Engineer: The target is a bacterial anti-sigma factor antagonist: MGIETNAKDGILTIRIRDQRMVDEALLEQLERDVTAMLDKSTEERVILDFESVQFMSSSMLGKLVKIHKQCQGFKVKLKLSGVSPEIREVFKITRLDKLFDLEKDEAAARKAFLKRGIFG

The starting minibinder is: MELEPALLYPIIENGKLSLGIEKPKELSEEEVAEIGLKMYRFIKKFPKVLGPDPNPPRDDPNYIEVPVSEDDSDETVLAKFLAAQ

This is the structural model for those sequences.
Amino acid sequence: MGIETNAKDGILTIRIRDQRMVDEALLEQLERDVTAMLDKSTEERVILDFESVQFMSSSMLGKLVKIHKQCQGFKVKLKLSGVSPEIREVFKITRLDKLFDLEKDEAAARKAFLKRGIFG
Amino acid sequence: MELEPALLYPIIENGKLSLGIEKPKELSEEEVAEIGLKMYRFIKKFPKVLGPDPNPPRDDPNYIEVPVSEDDSDETVLAKFLAAQ
């Protein structure tokens, strides 16, 4: 499996284990695996963690749009973590940064989900 | 909700680079061309971050694709993207 999952504190973390997201067959399998986990999970808060990802194709960006739409359909709140600064620039150019909440790392994404907005 | 990303497709065929964009409906031709220039600049600066795509969506009516050269000026790249629209 190209992903690792962990559910804790009402948050499902999906870690992408592959460093190079360029092979179309790998990308399709990843999309199916993430989709299956979203469908199986009762968690309404998900972190998709990119810390291991060093390189990706444009096809991977399209898969992320599909994953975003699935999260909306399942009413899942999605945060992306660990996206490198260079890949963040691609998100900015493609306007993907407007679709996704990008957090520095998994810990920051978790903290943001557990943040108590009622104290504001 | 209805926000659409400008998906980017670097393409290498016969040793030549082309840049493809799926255009969001709400962006003007000038805004799309500016995204294309940003893509060109990014790929020159970081050639190992965003890999080429073997299957760009060439049958999509919102898809545009322009050939680029290492020696193109910013103005040339903008003009190529504007002309492709």
């Amino acid at each position: 499996m190209g992903i690792e999952t962990n559910a804790k504190d009402g948050i499902l973390t999906i870690r992408i284990r592959d460093q190079r997201m360029v092979d179309e067959a790998l990308l399709e399998q990843l999309e199916r695996d993430v989709t299956a986990m979203l469908d199986k999970s009762t968690e309404e808060r998900v972190i998709l963690d990119f810390e291991s990802v060093q390189f990706m194709s444009s096809s991977m960006l399209g898969k992320l749009v599909k994953i975003h739409k699935q999260c909306q359909g399942f009413k899942v709140k999605l945060k992306l973590s660990g996206v490198s600064p260079e890949i963040r620039e691609v998100f900015k150019i493609t306007r993907l940064d407007k679709l996704f909440d990008l957090e520095k790392d998994e810990a920051a994404a978790r903290k943001a989900f557990l943040k108590r907005g009622i104290f504001g | 909700m209805e926000l659409e990303p400008a998906l980017l497709y670097p393409i290498i065929e016969n040793g030549k680079l082309s840049l493809g964009i799926e255009k969001p409906k709400e962006l003007s031709e000038e805004e799309v061309a500016e995204i294309g220039l940003k893509m060109y600049r990014f790929i020159k600066k970081f050639p190992k971050v965003l890999g080429p795509d073997p299957n760009p969506p060439r049958d999509d009516p919102n898809y545009i694709e322009v050939p680029v050269s290492e020696d193109d000026s910013d103005e040339t790249v903008l003009a190529k993207f504007l002309a492709a629209q």

Analyst: Every structure and binding outcome here is computed, and none is measured.

Engineer: What does tryptophan in place of the binder's Ile35 do?

Analyst: It is predicted to be severely damaging. Ile35, in the first helix, only grazes the target's Ile93 and Arg95, and with tryptophan there is no reliably placed complex. The bulky ring may not fit, so the starting design remains our reference.

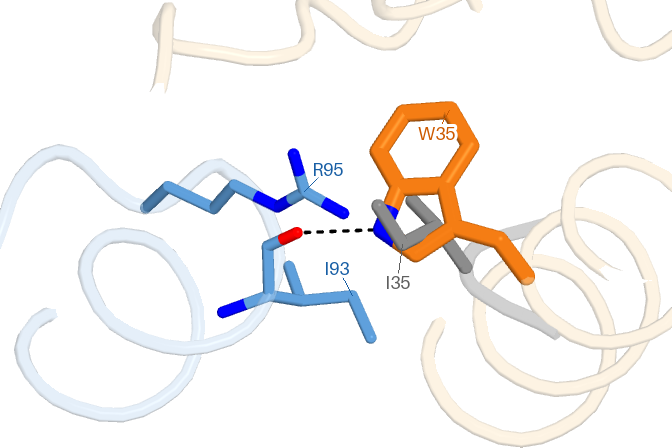
Tryptophan in place of Ile35 near target Ile93 and Arg95, with the old side chain gray, the new one orange and target residues blue. Each close-up shows one of several predicted models, with close polar atoms joined by dashes; only those that persist from model to model count as bonds in the text.

Engineer: And glutamine in place of the binder's Leu3?

Analyst: That is predicted to be tolerated, without gain. This loop position trades packing against target Lys98 and Leu99 for a hydrogen bond to Arg95, while binder Glu4 loses its backbone bond to that arginine. These changes may cancel out.

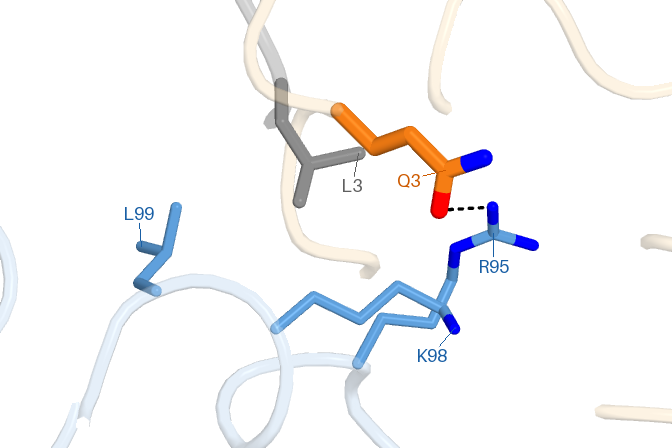
Glutamine in place of Leu3, with target Arg95, Lys98 and Leu99.

Engineer: How about tyrosine in place of Leu50, in a binder loop?

Analyst: It is computed to be neutral. Tyrosine keeps leucine's contacts with target Ser57 and Val90, adds Met56, Ser58 and Leu61, and hydrogen-bonds to the Ser58 backbone. However, binder Pro5 loses target Leu99, and binder Leu8 loses its backbone bond to Ser58, which may offset the local gains.

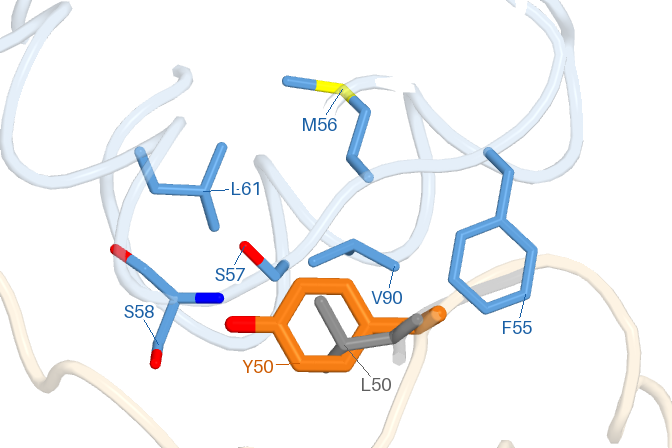
Tyrosine in place of Leu50, with target Met56, Ser57, Ser58, Leu61 and Val90.

Engineer: What happens with glutamate in place of Lys38, in the binder's first helix?

Analyst: The substitution is computed to be unfavorable. Either side chain rests against target Ile93, but target Arg95 loses its bond to binder Glu4 and its salt bridge with binder Glu26. Reversing the charge perhaps disturbs how that arginine sits.

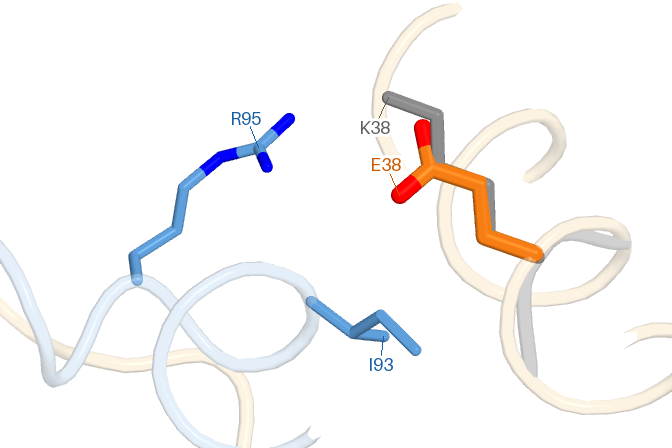
Glutamate in place of Lys38, with target Ile93 and Arg95.

Engineer: And leucine in place of Phe42, in the same helix?

Analyst: Leucine is predicted to be tolerated, leaving the reference unchanged. It keeps the ring's contacts with target Val90 and Ile93 but not Glu86 and Glu89, and binder Val49 takes over from Leu50 against Val90. The hydrophobic contacts seem to be the ones that matter.

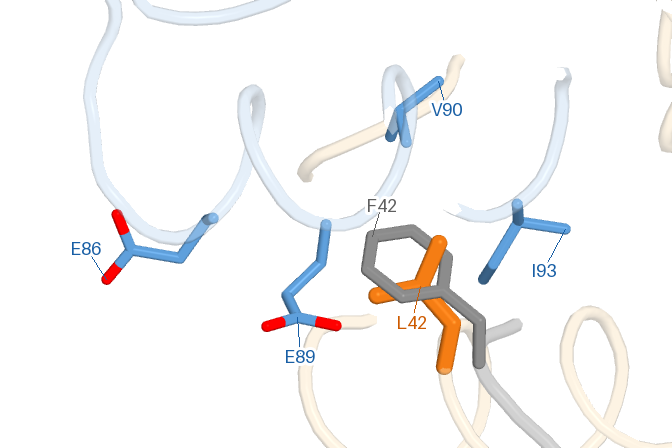
Leucine in place of Phe42, with target Glu86, Glu89, Val90 and Ile93.

Engineer: What about glutamine in place of the binder's Met39?

Analyst: This is computed to be highly unfavorable. The helical methionine hardly reaches target Ile93, yet glutamine leaves no trustworthy bound arrangement. Interface contacts don't explain that; methionine may support the binder's own fold.

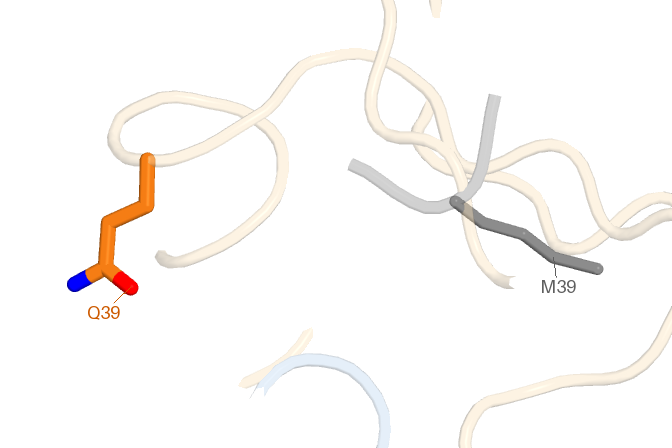
Glutamine in place of Met39, laid onto the earlier design's pose, with no target residue close enough to draw.

Engineer: The next round puts aspartate in place of the binder's Glu4. How does it fare?

Analyst: It is computed to make little difference. The loop's backbone hydrogen bond to target Arg95 gives way to a marginal contact, suggesting that this bond is dispensable.

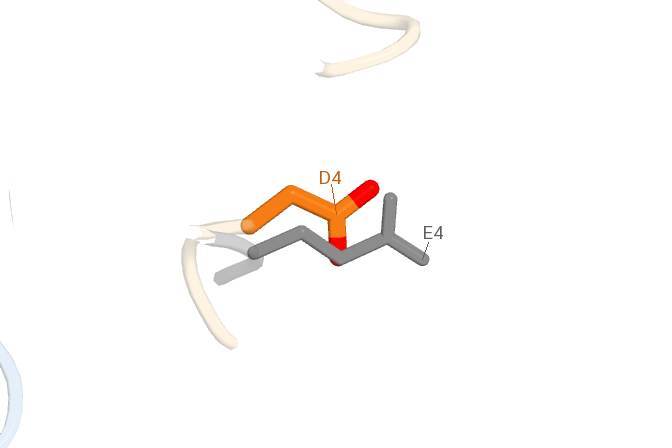
Aspartate in place of Glu4, with no target residue near enough to show.

Engineer: And arginine in place of the binder's Met39?

Analyst: Arginine is predicted to be very damaging. Methionine's faint contact with target Ile93 is again replaced by an uncertain complex. Both a neutral polar residue and a charged one fare badly, which suggests a need for hydrophobic character here.

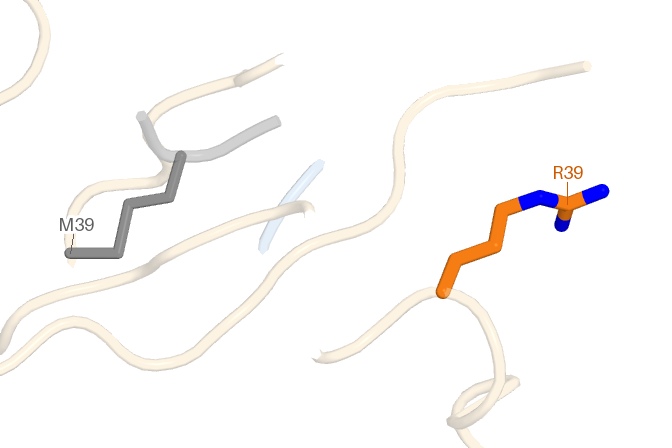
Arginine in place of Met39, overlaid on the earlier design's pose, with no target residue within drawing range.

Engineer: What does alanine in place of the binder's Gly51 do?

Analyst: It is computed to be favorable and becomes the reference. The loop keeps its backbone-to-backbone hydrogen bond with target Met56, and the new methyl group meets target Val22. That packing, perhaps with a stiffer loop, apparently outweighs losing binder Glu4's bond to target Arg95 and binder Leu50's contact with target Val90.

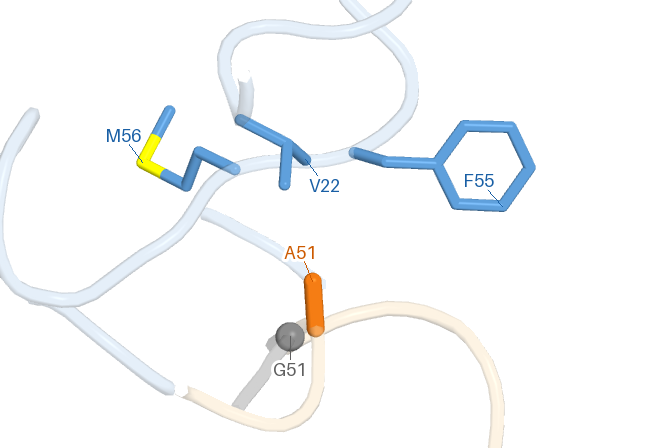
Alanine in place of Gly51, with target Val22, Phe55 and Met56.

Engineer: On that reference, what about arginine in place of Tyr9?

Analyst: That is predicted to be damaging. Tyrosine, on the binder's first strand, lies against target Ser58, whereas arginine scarcely reaches it. Binder Leu8 also loses its backbone bond to that serine, so the ring may help position the strand.

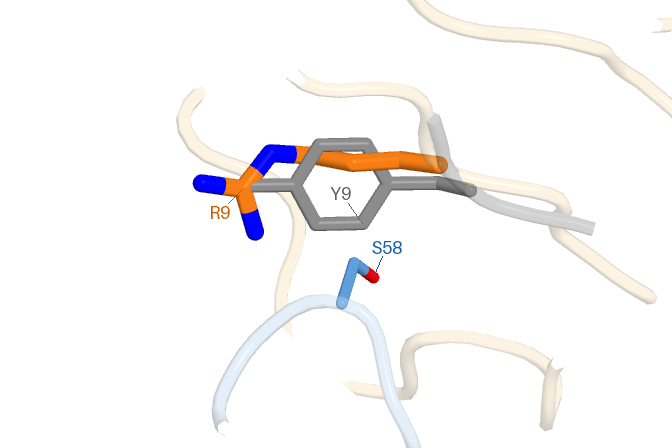
Arginine in place of Tyr9, with target Ser58.

Engineer: And aspartate in place of the binder's Glu26?

Analyst: Aspartate is predicted to be advantageous, and it joins Ala51 in the reference. Both acids form a salt bridge from this loop to target Arg95, so the contacts don't explain the gain. Possibly the shorter side chain gives up less freedom on pairing.

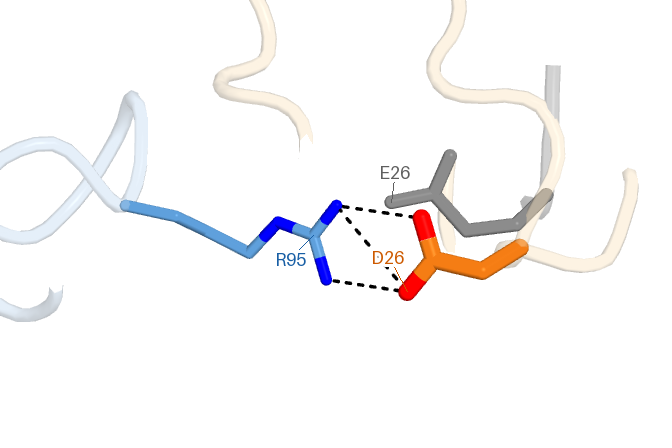
Aspartate in place of Glu26, with target Arg95.

Engineer: How does phenylalanine in place of the binder's Lys38 fare?

Analyst: It is computed to be strongly unfavorable. The ring largely loses lysine's packing against target Ile93, although binder Ala51 gains contact with target Phe55. Together with the glutamate round, this suggests that lysine's flexible stem and positive tip both suit the site.

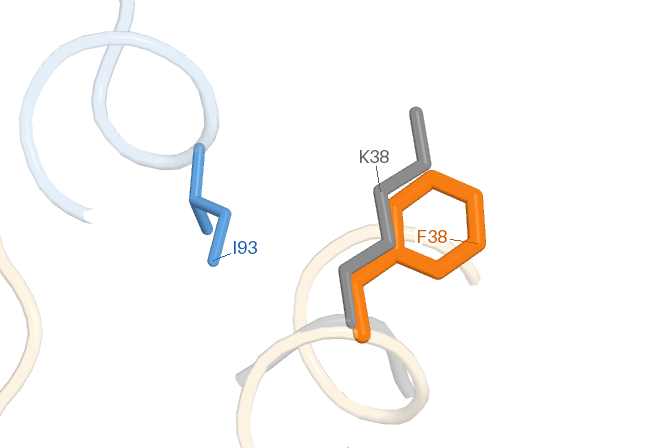
Phenylalanine in place of Lys38, with target Ile93.

Engineer: What about glutamine in place of the binder's Glu4?

Analyst: It is predicted to be tolerated, but isn't carried forward. The backbone bond to target Arg95, present again in the current reference, fades to a glancing contact. As with aspartate, losing it appears to cost little.

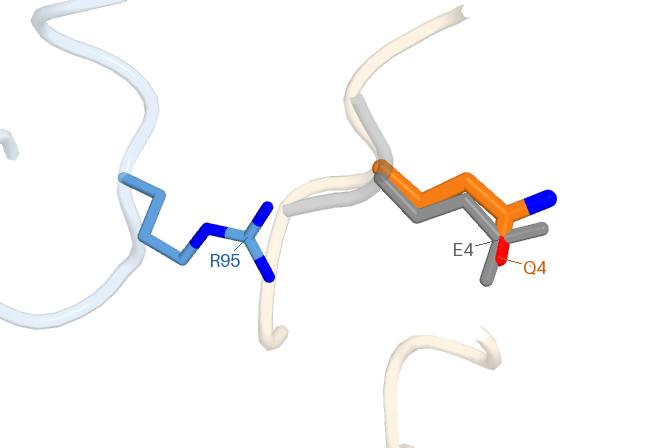
Glutamine in place of Glu4, with target Arg95.

Engineer: And arginine in place of the binder's Ile35?

Analyst: The effect is computed to be neutral, so isoleucine stays. Where isoleucine just brushes target Ile93, arginine hydrogen-bonds to the backbones of target Lys92 and Ile93 and lies against Arg95. That brings like charges together, and binder Leu7 and Leu8 lose their respective contacts with target Leu61 and Ile93, plausibly cancelling the gain. Flexibility may let arginine fit where tryptophan cannot.

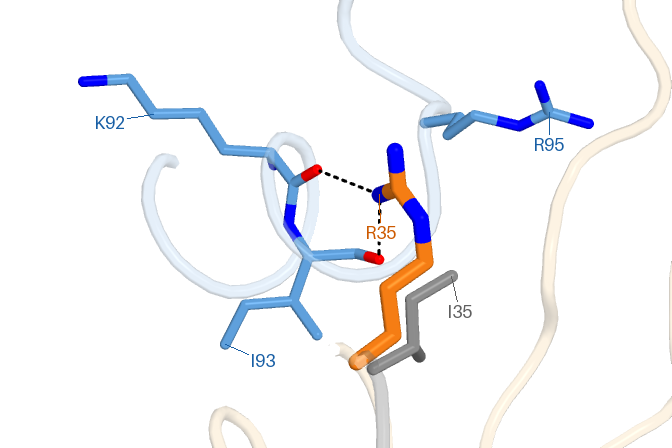
Arginine in place of Ile35, with target Lys92, Ile93 and Arg95.

Engineer: What happens with valine in place of the binder's Leu3?

Analyst: This substitution is predicted to be advantageous and enters the reference. Valine retains the packing that leucine now makes with target Arg95 and Lys98, but gives up Leu99. Meanwhile, binder Glu2 gains hydrogen bonds to target His68 and Gln72 and rests against the histidine. The smaller, branched residue may let its neighbor settle there.

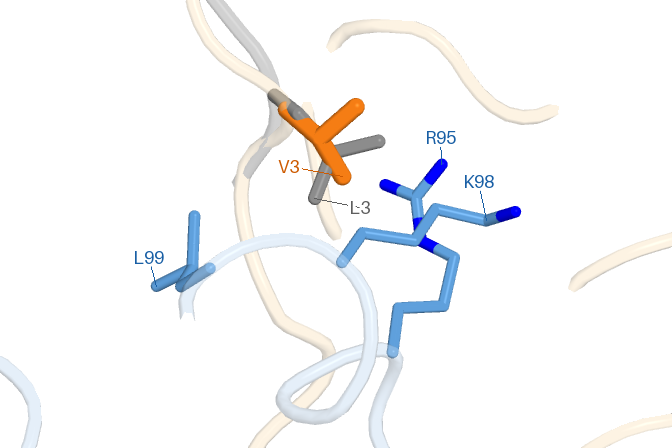
Valine in place of Leu3, with target Arg95, Lys98 and Leu99.

Engineer: And tyrosine in place of the binder's Leu8?

Analyst: Tyrosine is predicted to be severely damaging. The strand keeps its backbone bond to target Ser58, but packing against target Ile93 and Thr94 disappears, and binder Leu50 loses target Ser57. New contacts from binder Leu7 and Met39 apparently don't compensate. The larger, polar-tipped ring probably fits poorly in leucine's space.

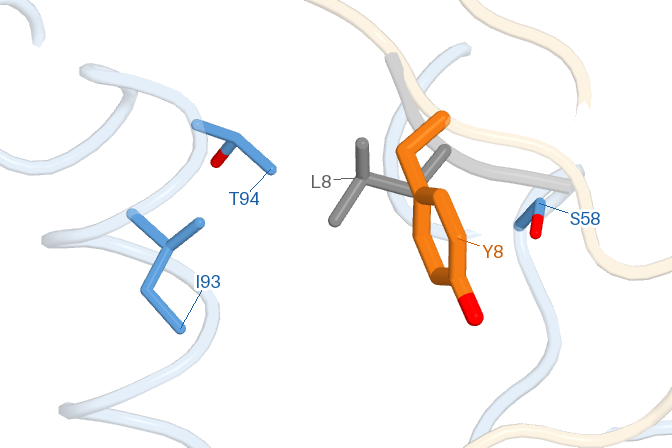
Tyrosine in place of Leu8, with target Ser58, Ile93 and Thr94.

Engineer: Which design comes out best overall?

Analyst: The one carrying Val3, Asp26 and Ala51, which is computed to be far more favorable than the start: MEVEPALLYPIIENGKLSLGIEKPKDLSEEEVAEIGLKMYRFIKKFPKVLAPDPNPPRDDPNYIEVPVSEDDSDETVLAKFLAAQ

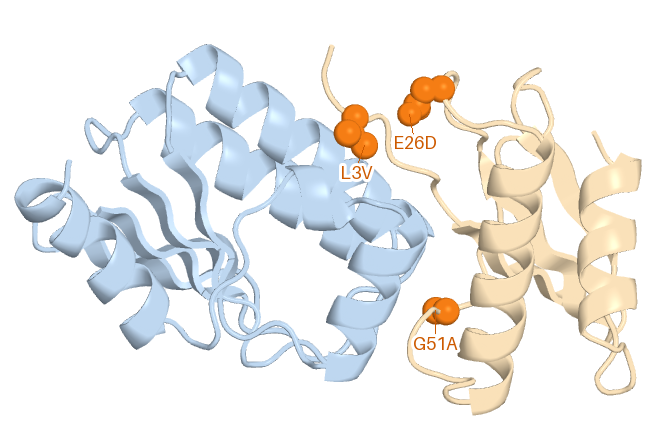
The final complex, with the target pale blue, the binder pale orange and side chains that differ from the start as orange spheres.

Engineer: So what does this target want from a binder?

Analyst: The predictions favor backbone hydrogen bonds from binder Ala6 to target Thr94, binder Leu8 to target Ser58, and binder Val49 and Ala51 to target Met56. Around target Ile93, they favor leucine at binder position 8, lysine at 38 and a hydrophobic residue at 42, where phenylalanine and leucine both serve. Target Ser58 suits tyrosine at binder position 9.

Small side chains are favored at three binder loop sites: alanine at 51 against target Val22, aspartate at 26 paired with target Arg95, and valine at 3, with neighboring Glu2 reaching target His68 and Gln72.

In the binder, the predictions argue against aromatic bulk at 8, 35 and 38, an acid at 38, arginine at 9, and polar replacements for Met39, even though that residue hardly meets the target.